# Mutations in an antibody Fv modelled against the archaeal transcription factor Pcc1

Target, Pcc1: MKSISEEKVSGSAMLRLNFASQRRANAAYHALLAEADFSHRGGSIVKLEGKSVVVEINADDPVSLRASLNSYLRLMHIIKSVDQDIG

Starting Fv, with heavy and light chains each numbered sequentially: VH: QVQLQQSGPELVRPGVSVKISCKGSGYTFTNHILHWVKQSHAKSLEWIGVFFPGLGGANYNQKFKGRATMTVDKSSSTAYMELARLTSEDSAIYYCARFGRISESGNALDYWGQGTSVTVSS VL: DIVLTQSPASLAVSLGQRATISCRASESLELFGFNDLNWFQQKPGQPPKLLISAATNLASGVPARFIGSGSGTDFSLNIHPVEEDDTAMYFCQQMHPLPWTFGGGTKLEIK

In silico complex, binder last:
């Protein structure tokens, strides 16, 4: 049985970016995978799902969760700002 | 090793354009976002914009929008930034730069080209 | 646009002493407890070199005597002990929001 203390700081987040085409989503997927790769990335998974890129973040404490969220959100914001300009 | 190699110095007259190159090596060029930064003689640094080779699009600082144009030649892993209608205020060193990995640099501009000096002289 | 104001514009510090460089943002840089403020070192004829990211994170290969601190609108870079190789320009930079902006720079000289 897990104790209550072993689970009290866990958290998760899911971020989804949608694109007009799978080609655009694929470019974003590779950028997110390449630039945001942590040495301890066992807490996050980057997926390509059709025309979308999904990032699933699981963290054991709030500091790690915030660090991961901020990193992915920054990259996603840049990618989206560039994607909106081309179309 | 990640390297960003820029084109050589430019001496130009007012009113013309300059096109600066930035060749990336040691990484998958199309998977990384590239930034351009201006450093004036007074040591001020200004972010010009960002280009993503994988999508082929850019986002420009409004200060440079309409004068700066960012392009890429994917086959040579070379990005370009062209600046039009130059004045003496455009005399500066221009850098291309790329994020480092989060584990190494916290997802910040860790890789820089050597810089391209542009001198606008009448 | 967020304005970053560095102080002092220049300072001279004796070898082995402490240098403190301040960066003040015109708006809070804090988002969910995260402060997207970087510090760069630039020696003559060289591009900027990243020292600190996210206000406090030491970049790979940078000596631990470089210490970033602060949050919200007030940030500092401390160098202790200063070494002769630390003679350079130092810049702060914010990465939230676009457009990204830099401080005006601080020249550090070692006596």
């Amino acid at each position: 049985m897990k104790s209550i203390s072993e689970e009290k700081v866990s958290g998760s987040a899911m971020l989804r970016l949608n694109f007009a085409s799978q080609r655009r989503a694929n470019a974003a997927y590779h950028a997110l995978l390449a630039e945001a790769d942590f040495s301890h990335r066992g807490g996050s998974i980057v997926k390509l799902e059709g025309k979308s890129v999904v990032v699933e973040i699981n963290a054991d404490d709030p500091v790690s969760l915030r660090a991961s969220l901020n990193s992915y959100l920054r990259l996603m914001h840049i990618i989206k700002s560039v994607d909106q300009d081309i179309g | 090793q990640v390297q960003l190699q820029q084109s050589g110095p430019e001496l130009v007259r007012p009113g013309v354009s300059v096109k600066i190159s930035c060749k990336g090596s040691g990484y998958t060029f199309t998977n990384h976002i590239l930034h351009w930064v201006k450093q004036s003689h007074a040591k001020s640094l200004e972010w010009i914009g960002v280009f993503f080779p994988g999508l082929g699009g850019a986002n420009y600082n409004q200060k440079f929008k309409g004068r700066a144009t960012m392009t890429v030649d994917k086959s040579s892993s070379t990005a370009y930034m062209e600046l039009a209608r130059l004045t003496s205020e455009d005399s500066a060193i221009y850098y291309c730069a790329r994020f480092g990995r989060i584990s190494e640099s916290g997802n910040a501009l860790d890789y820089w080209g050597q810089g391209t000096s542009v001198t606008v002289s009448s | 646009d967020i304005v970053l104001t560095q102080s002092p514009a220049s300072l001279a510090v004796s070898l082995g002493q402490r240098a403190t460089i301040s960066c003040r943002a015109s708006e809070s840089l804090e988002l969910f407890g995260f402060n997207d403020l970087n510090w760069f070192q630039q020696k003559p004829g060289q591009p900027p070199k990243l020292l600190i990211s996210a206000a406090t994170n030491l970049a790979s290969g940078v000596p631990a005597r470089f210490i970033g601190s602060g949050s919200g609108t007030d940030f500092s870079l401390n160098i202790h002990p200063v070494e002769e190789d630390d003679t350079a320009m130092y810049f702060c930079q914010q990465m939230h929001p676009l457009p990204w902006t830099f401080g005006g720079g601080t020249k550090l000289e070692i006596k």

All structures and binding outcomes described here were computational predictions, not measurements.

## Design 1: heavy Leu55→Lys/Phe99→His

Heavy Leu55→Lys/Phe99→His greatly weakened predicted binding relative to the parent, here the starting Fv. Heavy Leu55 (CDR-H2) had rested against target Arg24, Ala27, Asp83 and Ile86, and heavy Phe99 (CDR-H3) against target Glu35, Leu75 and Ile78. The mutant could not be placed reliably, so its contacts were unknown. Making both nonpolar side chains polar may have been costly, and the parent was retained.

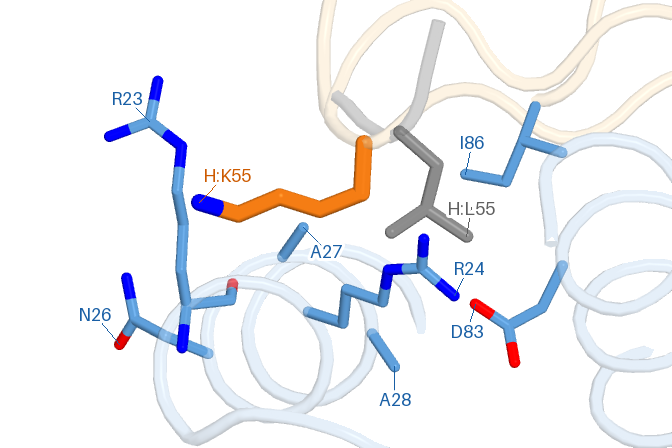
Heavy Leu55→Lys, laid onto the parent's pose near target Arg24, Ala27, Asp83 and Ile86, with the old side chain gray, the new one orange and target residues blue. Here and below, any dashes link polar atoms that lie close in one sampled model; the description keeps to bonds found in a majority of the models.

## Design 2: light Asp36→Asn

With light Asp36→Asn, the complex was predicted to form more readily. This CDR-L1 residue exchanged a salt bridge with target Arg74 for a hydrogen bond to the same arginine. The light Met95 backbone also gained a hydrogen bond to Arg74, and heavy Asn59 gained one to target Ser81. A neutral amide costs less to remove from water than a carboxylate, which may have outweighed the lost charge pairing. This design became the parent.

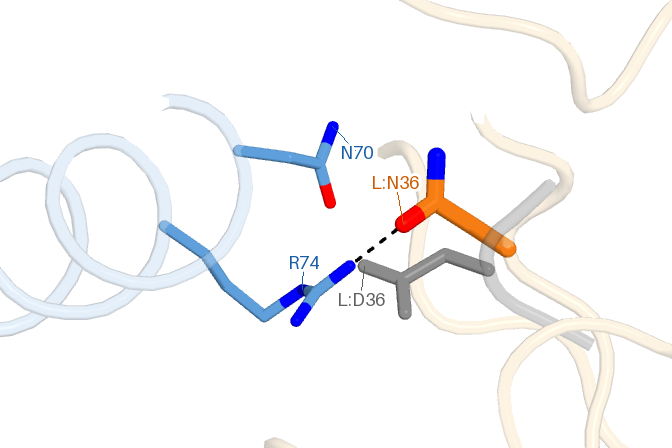
Light Asp36→Asn beside target Asn70 and Arg74.

## Design 3: heavy Val50→Gly

For heavy Val50→Gly, the prediction was a large loss of affinity. The CDR-H2 valine had contacted target Ile78, and no dependable pose emerged without it. Glycine probably left a gap beside this hydrophobic residue and may also have loosened the binder's backbone. Heavy Val50 was kept.

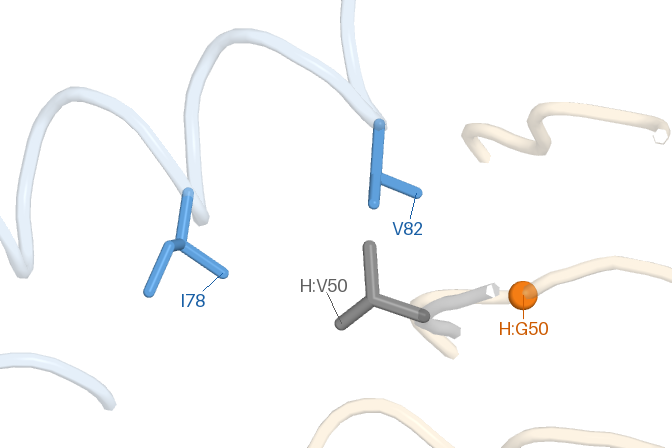
Heavy Val50→Gly with target Ile78 and Val82.

## Design 4: light Phe34→Val/Met95→Tyr

Light Phe34→Val/Met95→Tyr left the modelled hold on the target tighter. In CDR-L1, valine preserved the phenylalanine's contacts with target Ala67 and Asn70. In CDR-L3, tyrosine still lay against target Arg74, although the backbone hydrogen bond was lost. Light Leu31 and His96 gained contacts with target Asn70 and Arg74, respectively, while heavy Phe99 and Ile102 lost theirs with target Ile78 and Glu35. An aromatic ring can pair well with arginine, but neither mutation was tested alone. Both were carried forward.

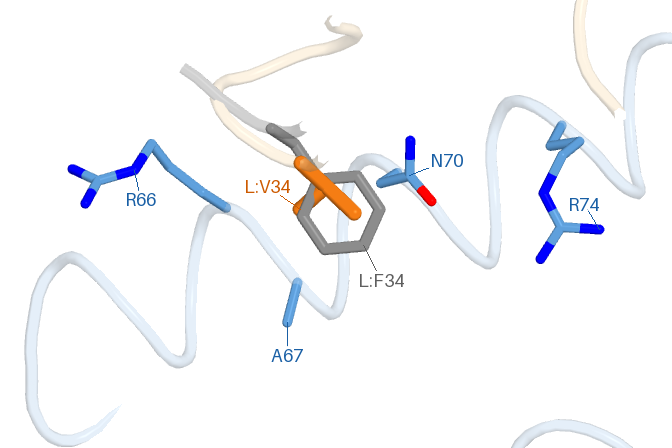
Light Phe34→Val near target Arg66, Ala67, Asn70 and Arg74.

## Design 5: heavy Ile33→Val

Heavy Ile33→Val weakened predicted binding. The shorter CDR-H1 side chain still touched target Ile78, but heavy Asn59 moved its hydrogen bond from target Ser81 to Asp85, and heavy Arg101 and light Leu31 lost contact with target Phe38 and Asn70, respectively. Valine may have filled the space less completely, though the local contacts did not explain the result. The parent was unchanged.

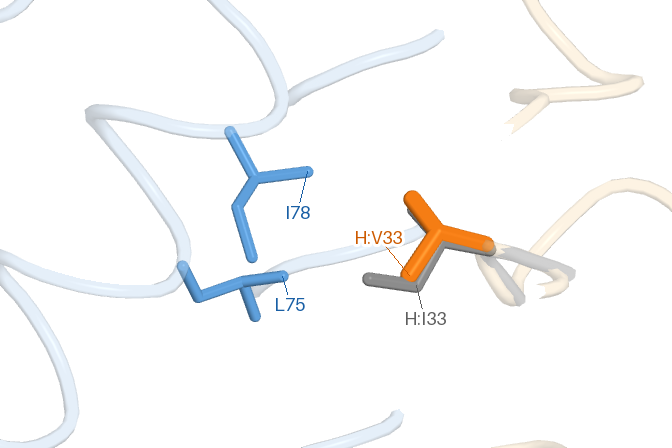
Heavy Ile33→Val beside target Leu75 and Ile78.

## Design 6: heavy Ile33→Leu/Phe52→Leu

After heavy Ile33→Leu/Phe52→Leu, the complex was expected to form more readily. Heavy Leu33 kept the contact with target Ile78, and added both a contact and a backbone hydrogen bond with target Glu35. Heavy Leu52 (CDR-H2) retained target Ala31 and Val82 but no longer reached Ala27. Heavy Leu55 gained target Ile86, and light Leu98 gained target Ile78. The leucines may have seated the Fv better on the helices, although their contributions could not be separated. This design became the parent.

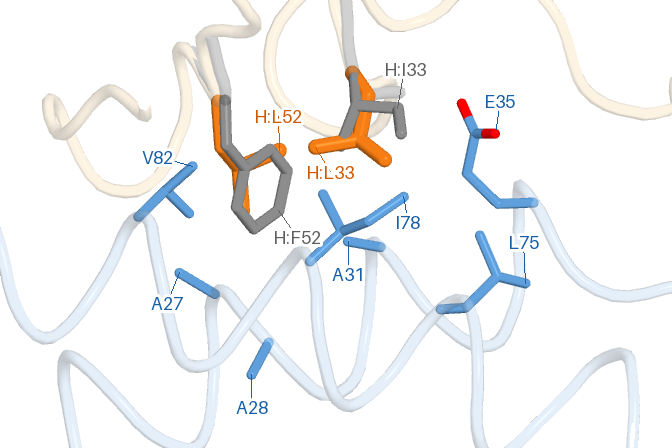
Heavy Ile33→Leu/Phe52→Leu among target Ala31, Glu35, Ile78 and Val82.

## Design 7: heavy Leu33→Tyr/light Gly33→Asp

Heavy Leu33→Tyr/light Gly33→Asp gave a large drop in computed affinity. Light Asp33 (CDR-L1) formed a salt bridge with target Arg66, which glycine had only grazed. Heavy Tyr33, however, contacted target Leu75 in place of Glu35 and Ile78 and lost the backbone hydrogen bond. Heavy His32 also lost its hydrogen bond to target Glu35. The bulky ring plausibly displaced CDR-H1, but a cost from the aspartate could not be excluded. Neither mutation was kept.

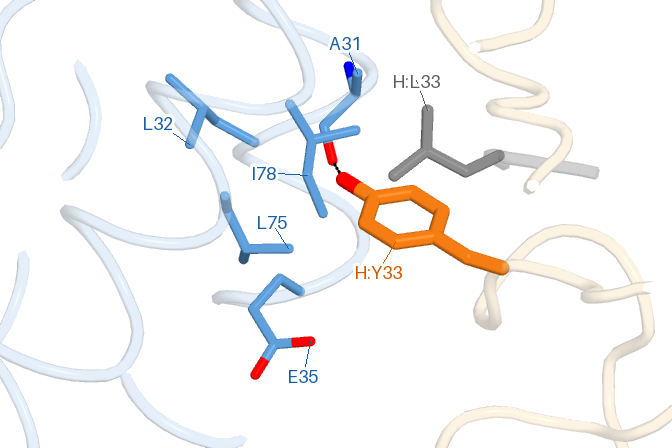
Heavy Leu33→Tyr near target Glu35, Leu75 and Ile78.

## Design 8: heavy Leu52→Ile/Ala58→Ser

Heavy Leu52→Ile/Ala58→Ser left the predicted grip much looser. Heavy Ile52 kept target Val82 but exchanged Ala31 for Ile79. Heavy Ser58 (CDR-H2) lost the alanine's backbone hydrogen bond to target Asp85 and only brushed that residue. Heavy Asn31 and His32 lost interactions with target His30 and Glu35, respectively. These modest chemical changes thus appeared to shift both heavy-chain loops, and the pair was discarded.

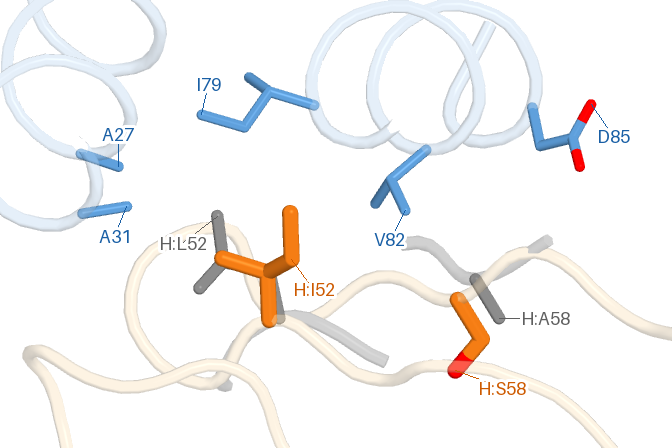
Heavy Leu52→Ile/Ala58→Ser with target Ala31, Ile79, Val82 and Asp85.

## Design 9: light Val34→Glu

Light Val34→Glu reduced predicted binding. Glutamate hydrogen-bonded to target Asn70, against which valine had rested, but light Asn36 lost the hydrogen bond it made to Asn70 in the parent. Light Phe32 and Leu98 also lost contact with target Leu73 and Ile78, respectively. The mutation apparently traded one hydrogen bond for another while bringing an unpaired charge to the interface. Light Val34 was retained.

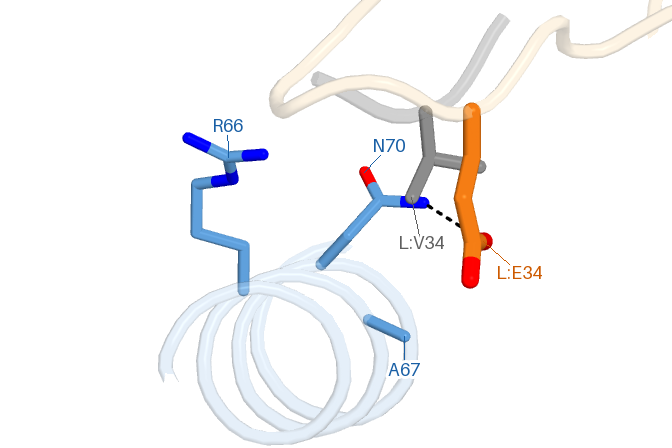
Light Val34→Glu beside target Arg66, Ala67 and Asn70.

## Design 10: heavy Leu33→Met/Leu55→Lys

With heavy Leu33→Met/Leu55→Lys, the complex was predicted to form far less readily. Heavy Met33 preserved the backbone hydrogen bond to target Glu35 and contacted target Leu75 and Ile78. Heavy Lys55 touched target Ala27 and Ala31, having lost Arg24, Asp83 and Ile86, and heavy Asn31 and His32 lost their contacts with target His30, Ala34 and Glu35. The lysine seemed the likelier cause, although this pair could not establish it. The parent was kept.

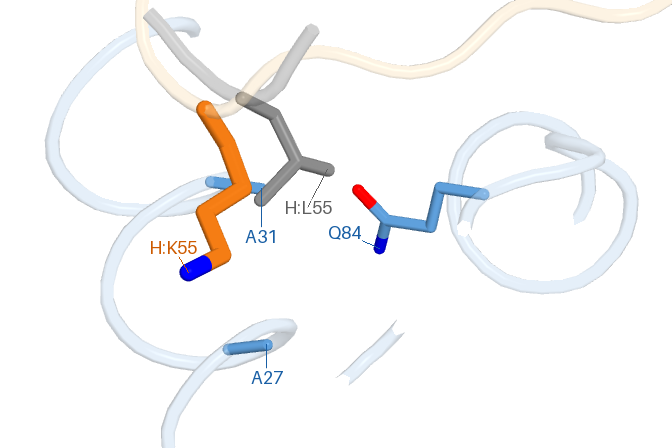
Heavy Leu55→Lys near target Ala27, Ala31 and Gln84, with the parent laid onto the new pose.

## Design 11: heavy Asn31→Val/Ala58→Met

The prediction for heavy Asn31→Val/Ala58→Met was a loss of affinity. Heavy Val31 (CDR-H1) kept the contact with target His30 and added Ala34. Heavy Met58 only skimmed target Ser81, Val82 and Asp85, and the backbone hydrogen bond to Asp85 disappeared, as it had with serine. That loss may have outweighed the added nonpolar contact. Neither mutation was adopted.

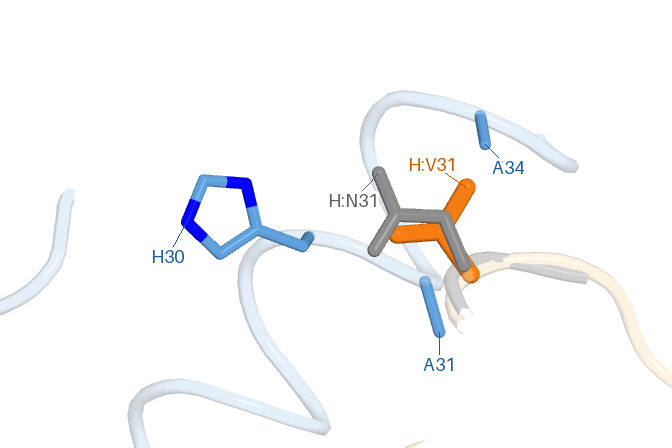
Heavy Asn31→Val with target His30, Ala31 and Ala34.

## Design 12: heavy Val50→Ala/Leu52→Met

Heavy Val50→Ala/Leu52→Met made the modelled hold much looser. Heavy Ala50 scarcely reached target Ile78. Heavy Met52 kept target Val82 but left Ala31 for Ala27, Ala28 and Ile79, and heavy His32 and Leu33 both lost their hydrogen bonds to target Glu35. Together with the glycine result, this suggested that heavy position 50 needed the bulk of valine, though methionine may have contributed. The parent remained in place.

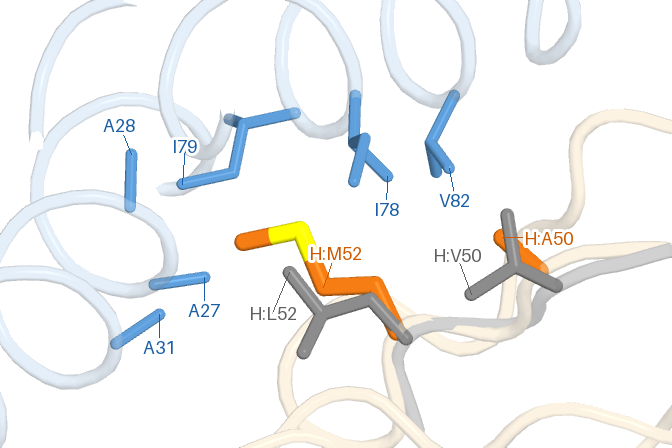
Heavy Val50→Ala/Leu52→Met among target Ala27, Ala28, Ile78, Ile79 and Val82.

## Design 13: heavy Leu55→Phe

Heavy Leu55→Phe greatly weakened predicted binding. The ring kept all of the leucine's partners and added target Phe19 and Val82, but heavy Ala58 and Asn59 lost their hydrogen bonds to target Asp85 and Ser81, respectively. Accommodating the larger side chain probably pushed the rest of CDR-H2 out of position. The mutation was not kept.

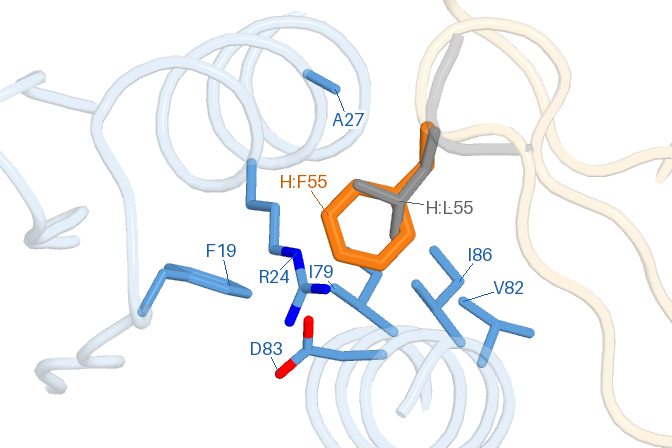
Heavy Leu55→Phe among target Phe19, Arg24, Ala27, Val82, Asp83 and Ile86.

## Design 14: heavy Leu55→Lys

With heavy Leu55→Lys alone, the complex was expected to form far less readily. Of the leucine's partners, only target Ala27 remained, and no salt bridge formed with target Asp83. Heavy Asn31 and His32 again lost interactions with target His30 and Glu35. A flexible positive side chain seemed ill suited to a partly nonpolar site flanked by target Arg24, and could have sufficed to explain designs 1 and 10. Heavy Leu55 was retained.

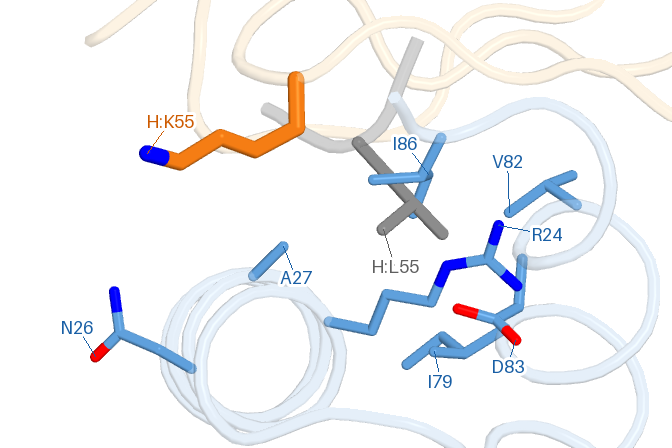
Heavy Leu55→Lys near target Arg24, Ala27, Asp83 and Ile86.

## Design 15: light Leu98→Met

Light Leu98→Met lowered computed affinity. The CDR-L3 methionine kept target Ile78 and also reached His77. Heavy Leu33 lost its packing against target Glu35, while heavy Phe99 and Ile102 gained contact with that residue. These changes offered no clear explanation, although methionine's greater flexibility may have carried a cost. The parent was unchanged.

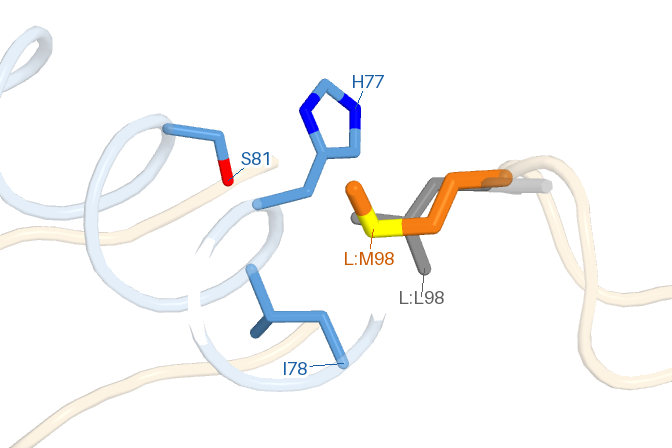
Light Leu98→Met beside target His77, Ile78 and Ser81.

## Design 16: heavy Ala58→Asn/light Asn36→Tyr

Heavy Ala58→Asn/light Asn36→Tyr loosened the predicted hold. Light Tyr36 maintained the hydrogen bond to target Asn70 and added contact with Arg74. Heavy Asn58, like serine and methionine before it, lost the backbone hydrogen bond to target Asp85, and heavy Leu33 parted from target Glu35. The heavy-chain losses probably dominated, but neither mutation was isolated. Both were discarded.

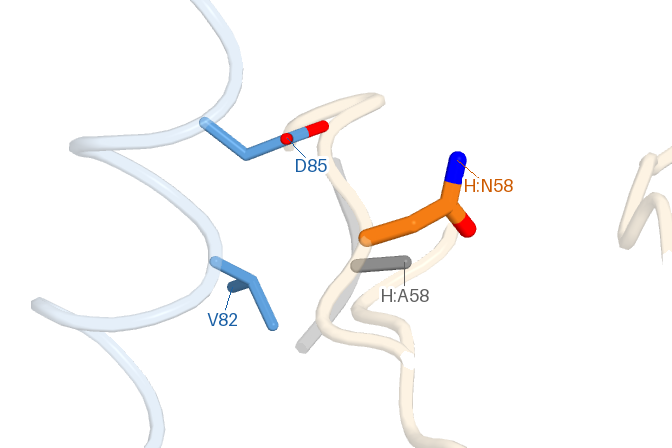
Heavy Ala58→Asn near target Val82 and Asp85.

## Final design and preferences of the Pcc1 surface

Design 6 was the best overall, with a confidently modelled interface and much stronger predicted binding than the starting Fv. It carried heavy Ile33→Leu/Phe52→Leu and light Phe34→Val/Asp36→Asn/Met95→Tyr.

Final sequence: VH: QVQLQQSGPELVRPGVSVKISCKGSGYTFTNHLLHWVKQSHAKSLEWIGVFLPGLGGANYNQKFKGRATMTVDKSSSTAYMELARLTSEDSAIYYCARFGRISESGNALDYWGQGTSVTVSS VL: DIVLTQSPASLAVSLGQRATISCRASESLELFGVNNLNWFQQKPGQPPKLLISAATNLASGVPARFIGSGSGTDFSLNIHPVEEDDTAMYFCQQYHPLPWTFGGGTKLEIK

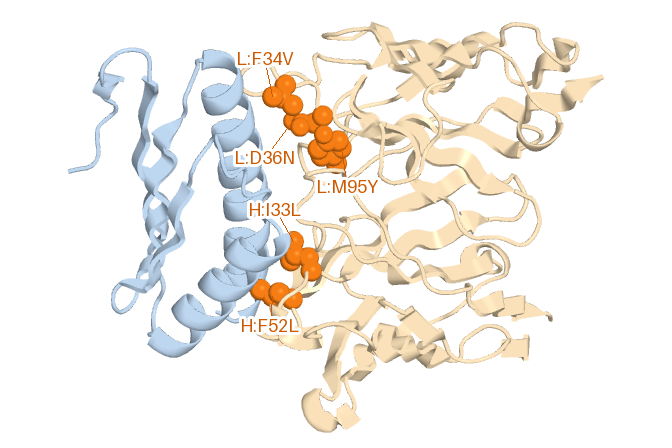
The final complex, with the target pale blue, the binder pale orange and side chains that differ from the start as orange spheres.

On this largely helical surface, the predictions favored medium-sized aliphatic side chains. Heavy Leu33, heavy Val50 and light Leu98 surrounded target Ile78, heavy Leu52 spanned target Ala31 and Val82, and heavy Leu55 lay between target Ala27 and Ile86. The favored arrangement also held hydrogen bonds from heavy His32 and Leu33 to target Glu35, heavy Ala58 to target Asp85 and heavy Asn59 to target Ser81. Heavy Arg101 paired with target Asp37 but was never varied. Around target Asn70 and Arg74, uncharged light-chain residues were preferred: Val34, Asn36 and Tyr95, with the valine and tyrosine supported only as a pair.

The predictions argued against shrinking heavy position 33 or 50, placing lysine or phenylalanine at heavy 55, and using an acidic residue at light 34 or 36 or methionine at light 98. Replacing heavy Ala58 was also disfavored, though only in paired mutations. Extra contacts generally did not improve predicted binding when they displaced existing hydrogen bonds to target Glu35, Ser81 or Asp85.